Researcher: A tryptophan on a beta strand marks this site on the small ribosomal subunit protein bS6 from Bacteroidota.

The target sequence is: MRQYECTFIVDPVLSGDEIKETAQLYVEHLKNNKCEIVNVDEWGIKQLAYPINRRSSGAYFVVEFKTAEVIGNLIEDLELAFRRDDRVLRFLTVKLDKHGVKYNDDKRNGLIGKKKEEKEESAEK

The starting minibinder, 70 residues long, is: SEEMMREAKRILESILAEVEGDEALRKYLKNIFKFMVENRFMPAVVERKLKTIMILERQAKAEMELEANQ

In silico complex, binder last:
């Protein structure tokens, strides 16, 4: 099983509805290619460090997905679709370590019940 | 919470040390950090997302510089 994180930036001059529809298109693209969507984060419009096509800001989406199948062309097809889409300013897909991702999610969501504040009080610094 | 904020700040400082001398990227990472803290992202998630953004913007900068040298 393989997990990926795709971050893409949508043109901020589009309407809010168009921005959401653009992201939904790529979520559906992944589903149509036998991927399971783990999470979709919509960050809204953020200022960019380096302008892209005369845009100094962009609407960020972060999609985490996984697949059990061989995905030889999956990432290439996804990135080709991004490149052909004028609504997408920039994108990056990274492979996540399956062990590390699961471990972090479990720790973050279920095992951060005890705060370090108690331990911090007794520590010297 | 206070401890989570302290840990998140530690993460930000570590990442900013990796991009010394890039003022545009440093400012950008700080802005994204503020957004994630305001939306209560867990520190481990903050770290992963900031690293991804750092890579994405470094690639954009490299592409700009390569294009300028052609």
């Amino acid at each position: 099983m393989r997990q990926y994180e795709c971050t893409f930036i949508v043109d901020p001059v589009l309407s809010g509805d168009e921005i959401k529809e653009t992201a939904q298109l790529y979520v559906e693209h992944l589903k149509n290619n036998k991927c399971e969507i783990v999470n979709v984060d919509e960050w809204g419009i953020k200022q960019l460090a380096y302008p892209i096509n005369r845009r100094s800001s962009g609407a960020y989406f972060v999609v985490e997905f996984k697949t059990a199948e061989v995905i030889g062309n999956l990432i290439e097809d996804l990135e080709l679709a991004f490149r052909r889409d004028d609504r997408v300013l920039r994108f990056l897909t990274v492979k996540l370590d399956k062990h590390g991702v699961k471990y972090n999610d479990d720790k973050r969501n279920g095992l951060i019940g005890k705060k370090k504040e108690e331990k911090e009080e007794s520590a010297e610094k | 919470s206070e401890e989570m904020m302290r840990e998140a700040k530690r993460i930000l400082e570590s990442i900013l040390a990796e991009v010394e001398g890039d003022e545009a990227l440093r400012k950008y990472l700080k802005n994204i950090f503020k957004f994630m803290v305001e939306n209560r992202f867990m520190p481990a998630v903050v770290e992963r997302k900031l690293k991804t953004i750092m890579i994405l913007e470094r690639q954009a900068k490299a592409e700009m510089e390569l294009e300028a040298n052609q």

How do they meet?

Modeller: Every structure and outcome here is computed, with no measurement behind it. The binder's second and third helices lie across the target's strands, which carry Trp43, Glu5 and Leu92, and reach its loop at Ala49 and Tyr50. Each variant is made from the best design so far and compared with it.

Researcher: Binder Glu57, in the third helix, rests against target Ala49 and Tyr50 and forms a salt bridge with Arg90. Gain, loss or no change from Glu57 to Asp?

Modeller: A predicted loss, so Glu57 stays. The variant cannot be placed reliably on the target. Aspartate keeps the charge but is one carbon shorter, which suggests that reach matters.

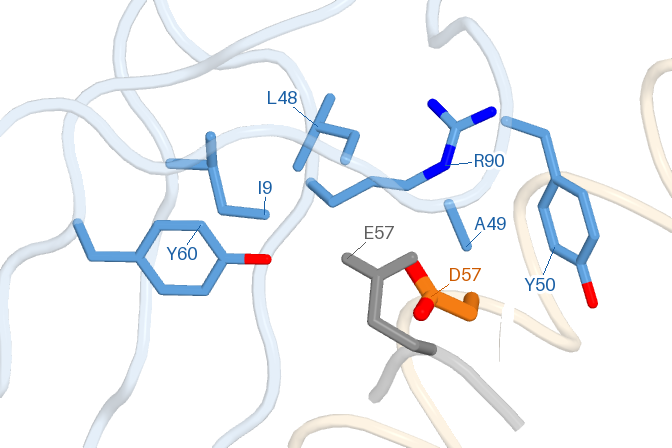
Glu57 to Asp near target Ala49, Tyr50 and Arg90, with the old side chain gray, the new one orange and target residues blue. The close-ups each come from a single predicted structure, whose polar contacts are dashed; the text counts only contacts that most of the models share.

Researcher: In the same helix, binder Lys49 pairs with target Glu5 and leans on Trp43. Predict the consequence of Lys49 to Arg.

Modeller: Much stronger engagement is predicted, and this becomes the best design so far. Arginine keeps those partners, adds a salt bridge to target Asp41 and reaches Val62. Binder Thr52 also comes against target Thr7. The longer side chain probably spans this part of the sheet better.

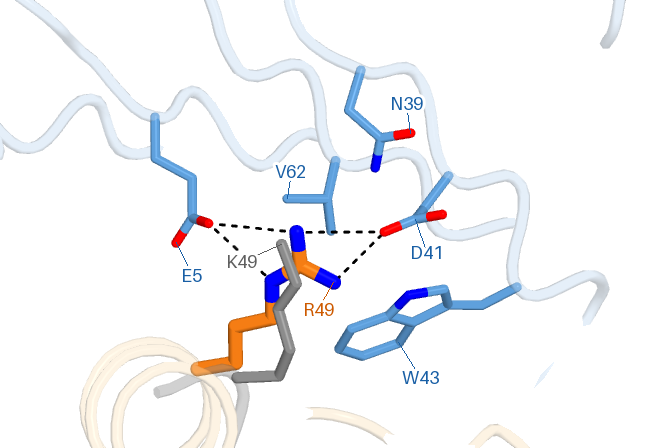
Lys49 to Arg among target Glu5, Asp41, Trp43 and Val62.

Researcher: Binder Met36, in the second helix, lies against target Trp43. Does Met36 to Asp lose or gain affinity?

Modeller: It loses a great deal of predicted affinity, and no dependable arrangement of the complex emerges. A short, charged side chain is probably costly to shield from water beside the tryptophan ring.

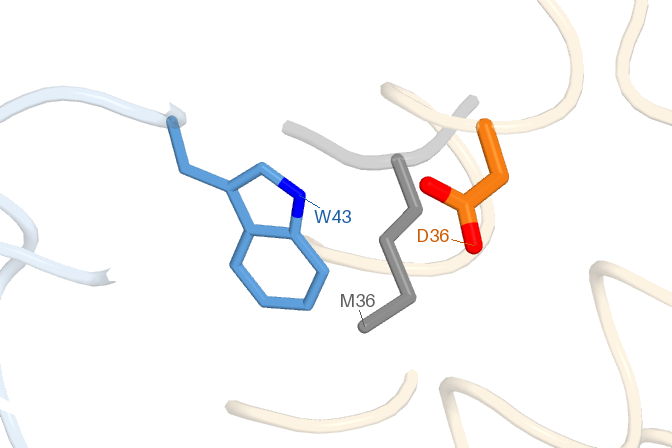
Met36 to Asp beside target Trp43.

Researcher: Binder Arg49 bridges target Glu5 and Asp41 while touching Trp43 and Val62. Would the Arg49 to Tyr variant bind less well?

Modeller: Yes, far less well in the prediction. Tyrosine still meets target Glu5, Trp43 and Val62 and hydrogen bonds to Asp41, but the salt bridges go. Binder Tyr28, Phe41 and Arg48 each lose some packing too, so the rigid ring may unsettle the surrounding fit.

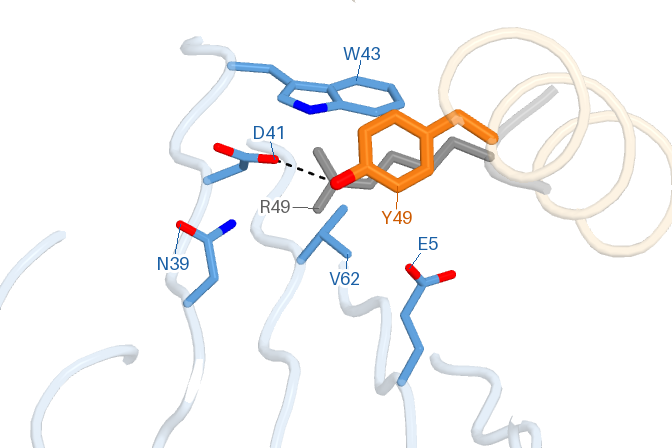
Arg49 to Tyr among target Glu5, Asp41, Trp43 and Val62.

Researcher: Back at binder Met36, on target Trp43, what is the expected outcome of Met36 to Leu?

Modeller: Binding is expected to be about unchanged, and methionine stays. Leucine also sits against the tryptophan, although binder Phe41 slips off that ring and Arg49 loses its packing with target Glu5. Either hydrophobic side chain seems adequate here.

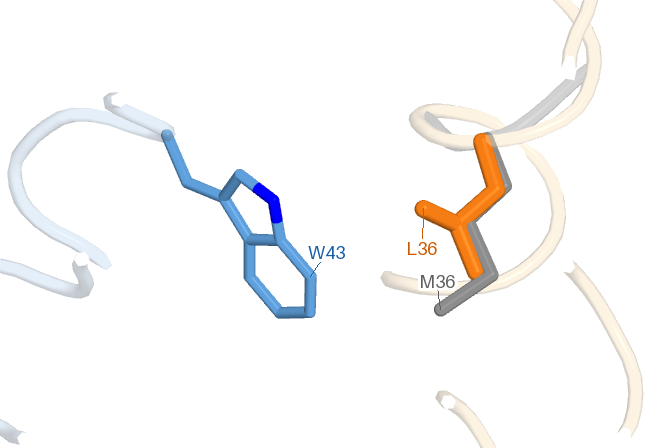
Met36 to Leu beside target Trp43, with the old binder laid onto the new pose.

Researcher: Binder Glu57 now touches target Ala49 and hydrogen bonds to Tyr60 and the backbone of Ala49 and Tyr50. Is Glu57 to Val likely to reinforce the interaction?

Modeller: No, it is predicted to undermine it. Valine contacts target Ala49 and Tyr50 without those hydrogen bonds, and binder Asp22 loses its packing against Tyr50. Like aspartate, valine may be too short to settle against this loop.

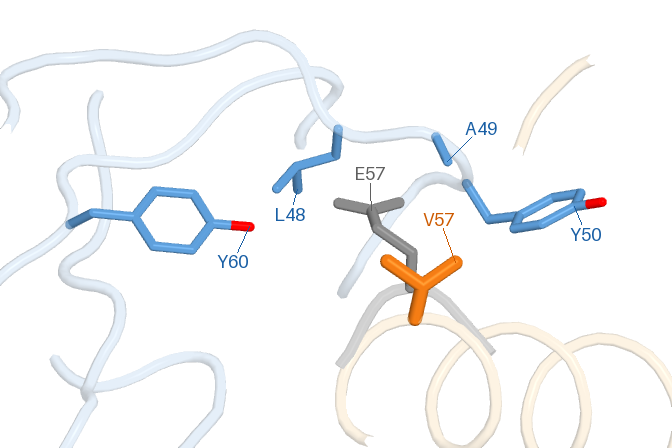
Glu57 to Val near target Leu48, Ala49, Tyr50 and Tyr60.

Researcher: Binder Arg48, in the third helix, forms a salt bridge with target Glu5 and lies along Leu96. Gain, loss or no change from Arg48 to Tyr?

Modeller: A large predicted loss. Tyrosine finds no lasting partner, and packing between binder Tyr28 and target Tyr60 also disappears. Arginine probably suits this spot by offering both a charge for the glutamate and a hydrocarbon stem for the leucine.

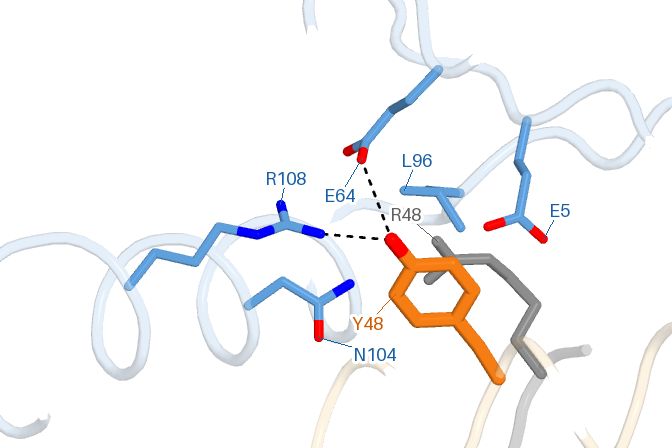
Arg48 to Tyr near target Glu5, Glu64 and Leu96.

Researcher: Binder Arg49 still spans target Glu5, Asp41, Trp43 and Val62. Predict the consequence of Arg49 to Val.

Modeller: Much weaker engagement is predicted. The pose is too uncertain to read contacts from, but a short, branched side chain presumably cannot cover the same distance.

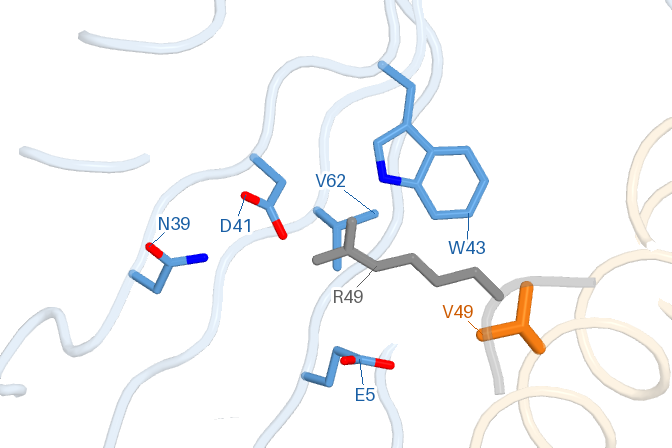
Arg49 to Val among target Glu5, Asp41, Trp43 and Val62.

Researcher: Binder Leu25, in the second helix, only grazes target Ala49 and Tyr50. Does Leu25 to Gln lose or gain affinity?

Modeller: It loses predicted affinity. Glutamine is just as marginal a contact, though binder Asp22 no longer nestles against target Tyr50. The contacts explain little, and leucine may instead help support the binder's own fold.

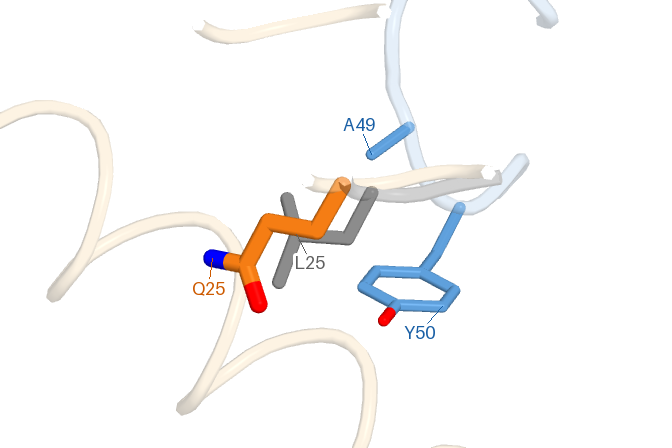
Leu25 to Gln near target Ala49 and Tyr50.

Researcher: Binder Phe41, in the loop between the contacting helices, rests on target Trp43. Would the Phe41 to Tyr variant bind less well?

Modeller: No, it is predicted to bind better, and Tyr41 is carried forward with Arg49. Tyrosine hydrogen bonds to target Asp41 and Trp43, while binder Asp22 and Arg49 give up some packing. This polar edge may accommodate tyrosine more easily than a wholly nonpolar ring, though that does not establish that the hydrogen bonds cause the gain.

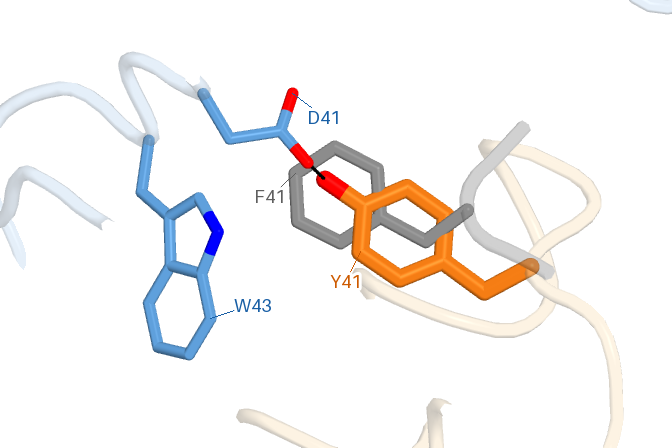
Phe41 to Tyr beside target Asp41 and Trp43.

Researcher: Binder Leu56, in the third helix, sits on target Thr7, Phe91 and Leu92. What is the expected outcome of Leu56 to Ile?

Modeller: Improved binding is expected, so Ile56 joins the best design so far. It keeps those partners and adds target Arg90. The binder shifts, bringing its Glu57 against target Tyr50 and Arg90, while losing contacts that include the salt bridge from its Arg48 to target Glu64. Branching nearer the backbone may seat the helix better on these strands.

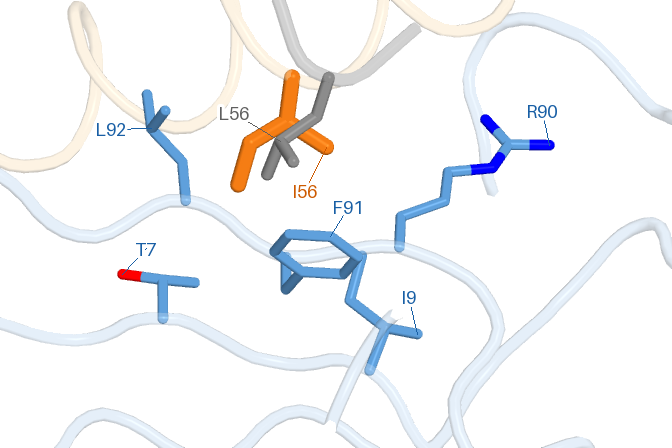
Leu56 to Ile among target Thr7, Arg90, Phe91 and Leu92.

Researcher: Farther along that helix, binder Met64 now touches target Ile52. Is Met64 to Tyr likely to reinforce the interaction?

Modeller: No, the prediction leaves it about as it is, and methionine stays. The pose moves, but tyrosine meets the same isoleucine. This peripheral contact seems to accept either a chain or a ring.

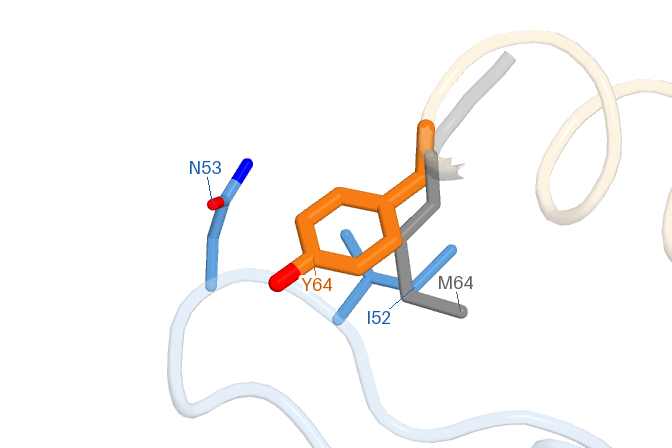
Met64 to Tyr near target Ile52 and Asn53, with the old binder laid onto the new pose.

Researcher: Binder Ala44, early in the third helix, just brushes target Asn104. Gain, loss or no change from Ala44 to Glu?

Modeller: No real change is predicted, so alanine stays. Glutamate only skims target His99 and Tyr103, probably too lightly to matter.

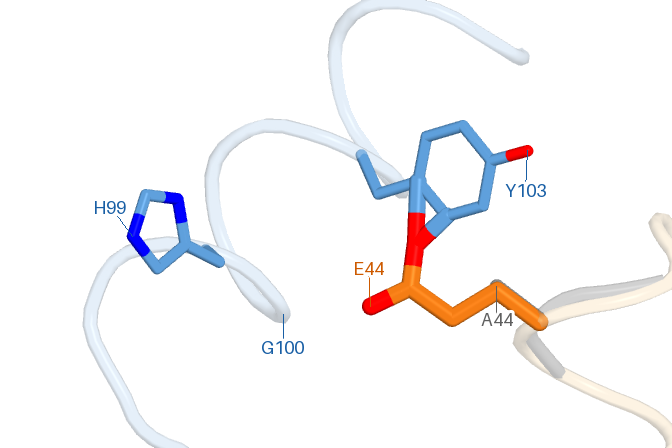
Ala44 to Glu near target His99, Gly100 and Tyr103.

Researcher: Binder Arg49 retains its salt bridges to target Glu5 and Asp41 and its packing with Trp43 and Val62. Predict the consequence of Arg49 to Met.

Modeller: Engagement is predicted to be about the same, and arginine is kept. Methionine forms no salt bridges but still reaches target Trp43 and Val62, while binder Thr52 loses touch with target Leu92. Taken with lysine, tyrosine and valine, this suggests that a flexible chain fitting against both Trp43 and Val62 matters more than charge, at least with binder Tyr41 and Ile56 present.

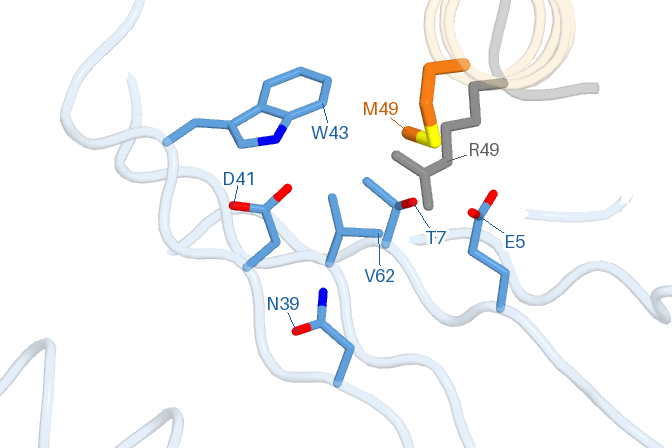
Arg49 to Met among target Glu5, Asp41, Trp43 and Val62.

Researcher: Binder Thr52, in the third helix, lies against target Leu92. Would the Thr52 to Phe variant bind less well?

Modeller: Yes, its modelled binding is far weaker. The ring reaches target Glu5, Leu92 and Val94, but the binder moves. Despite some new contacts elsewhere, its Tyr28, Ile56 and Glu57 lose packing with target Tyr60, Phe91 and Tyr50, respectively. The extra bulk probably wedges the helix out of its better position.

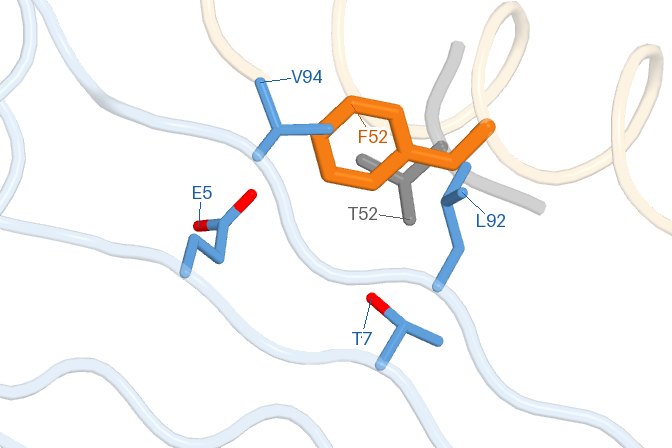
Thr52 to Phe among target Glu5, Thr7, Leu92 and Val94.

Researcher: Binder Phe35, in the second helix, contacts target Trp43 and Lys46. What is the expected outcome of Phe35 to Trp?

Modeller: Roughly unchanged binding is expected, so phenylalanine stays. Tryptophan keeps the same partners in a shifted pose, while binder Ile32 and Glu57 lose packing with target Lys46 and Arg90, respectively. The smaller ring appears to be enough.

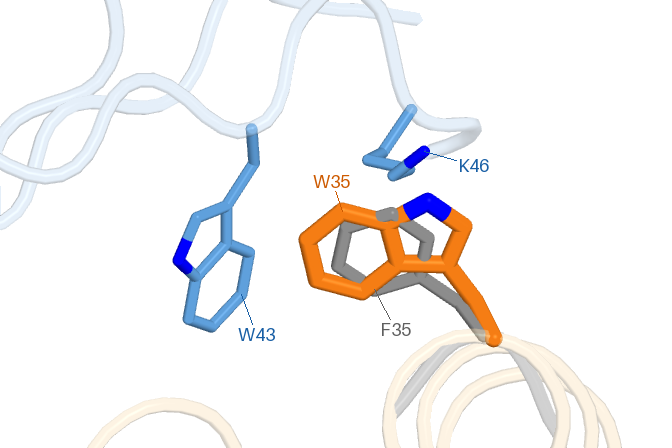
Phe35 to Trp beside target Trp43 and Lys46, with the old binder laid onto the new pose.

Researcher: Binder Glu57 lies against target Ala49 and Tyr50, hydrogen bonds to their backbone and pairs with Arg90. Is Glu57 to Met likely to reinforce the interaction?

Modeller: No, it is predicted to stay much as it is, and glutamate is retained. Methionine trades the polar bonds for packing along target Leu48, Ala49 and Tyr50. The pose shifts, and binder Arg48 regains its salt bridge to target Glu64. Since aspartate and valine both fare worse, length seems more important here than charge.

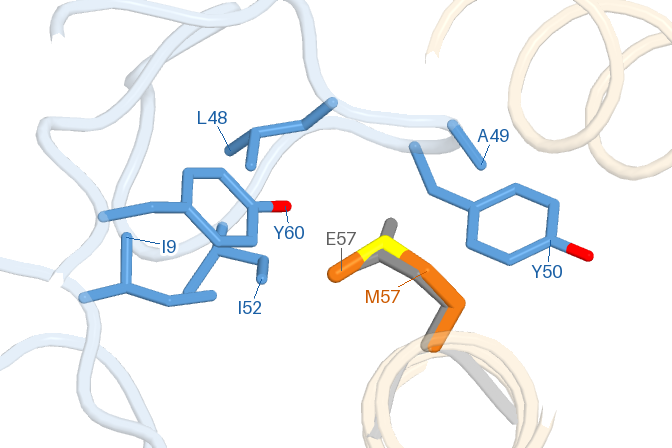
Glu57 to Met near target Leu48, Ala49 and Tyr50, with the old binder laid onto the new pose.

Researcher: Binder Tyr41 now hydrogen bonds to target Asp41. Gain, loss or no change from Tyr41 to Ala?

Modeller: No appreciable change is predicted, and tyrosine stays. The binder shifts, and alanine makes no consistent contact with the target. The hydrogen bond therefore looks dispensable, and the contacts do not fully explain tyrosine's advantage over phenylalanine.

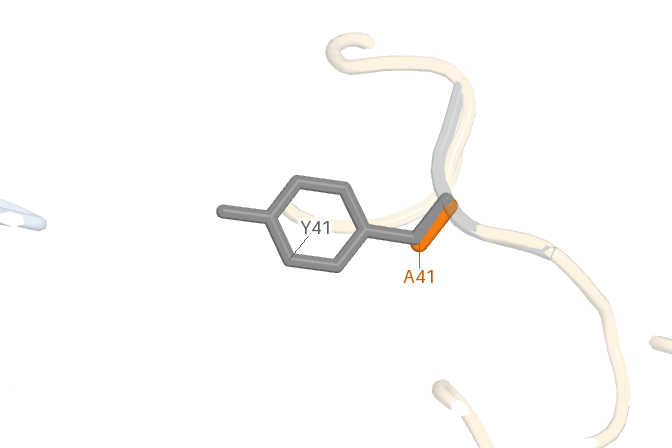
Tyr41 to Ala, with the old binder laid onto the new pose and no target residue close enough to be drawn.

Researcher: Which design ranks best overall?

Modeller: The one combining Lys49 to Arg, Phe41 to Tyr and Leu56 to Ile. It ranks far above the start, and its interface is predicted with confidence.

Its sequence is: SEEMMREAKRILESILAEVEGDEALRKYLKNIFKFMVENRYMPAVVERRLKTIMIIERQAKAEMELEANQ

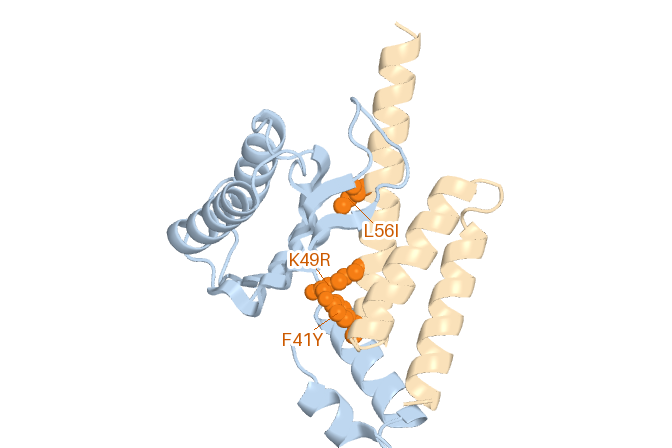
The whole final complex, with the target pale blue, the binder pale orange and the side chains that differ from the start as orange spheres.

Researcher: What does this target want from a binder?

Modeller: The predictions favor hydrophobic cover around target Trp43, with an aromatic ring at binder position 35 and methionine or leucine at 36. Binder position 49 does best with a long, flexible side chain that also reaches target Val62, either arginine or methionine. Arginine is favored at binder position 48, facing target Glu5 and Leu96.

Near target Leu92, they favor a compact threonine at binder position 52 and isoleucine over leucine at 56. The target's loop at Ala49 and Tyr50 suits a long side chain at binder position 57, glutamate or methionine, with binder Leu25 kept nearby. Binder Tyr28 also lines that loop, though no variant tests it. At binder position 41, tyrosine is preferred to phenylalanine and alanine does about as well as tyrosine, while 44 and 64 tolerate the substitutions tried.

On the binder, the predictions argue against aspartate at 36, glutamine at 25, short side chains at 49 or 57, and bulky rings at 48, 49 or 52, even where a ring touches more of the target.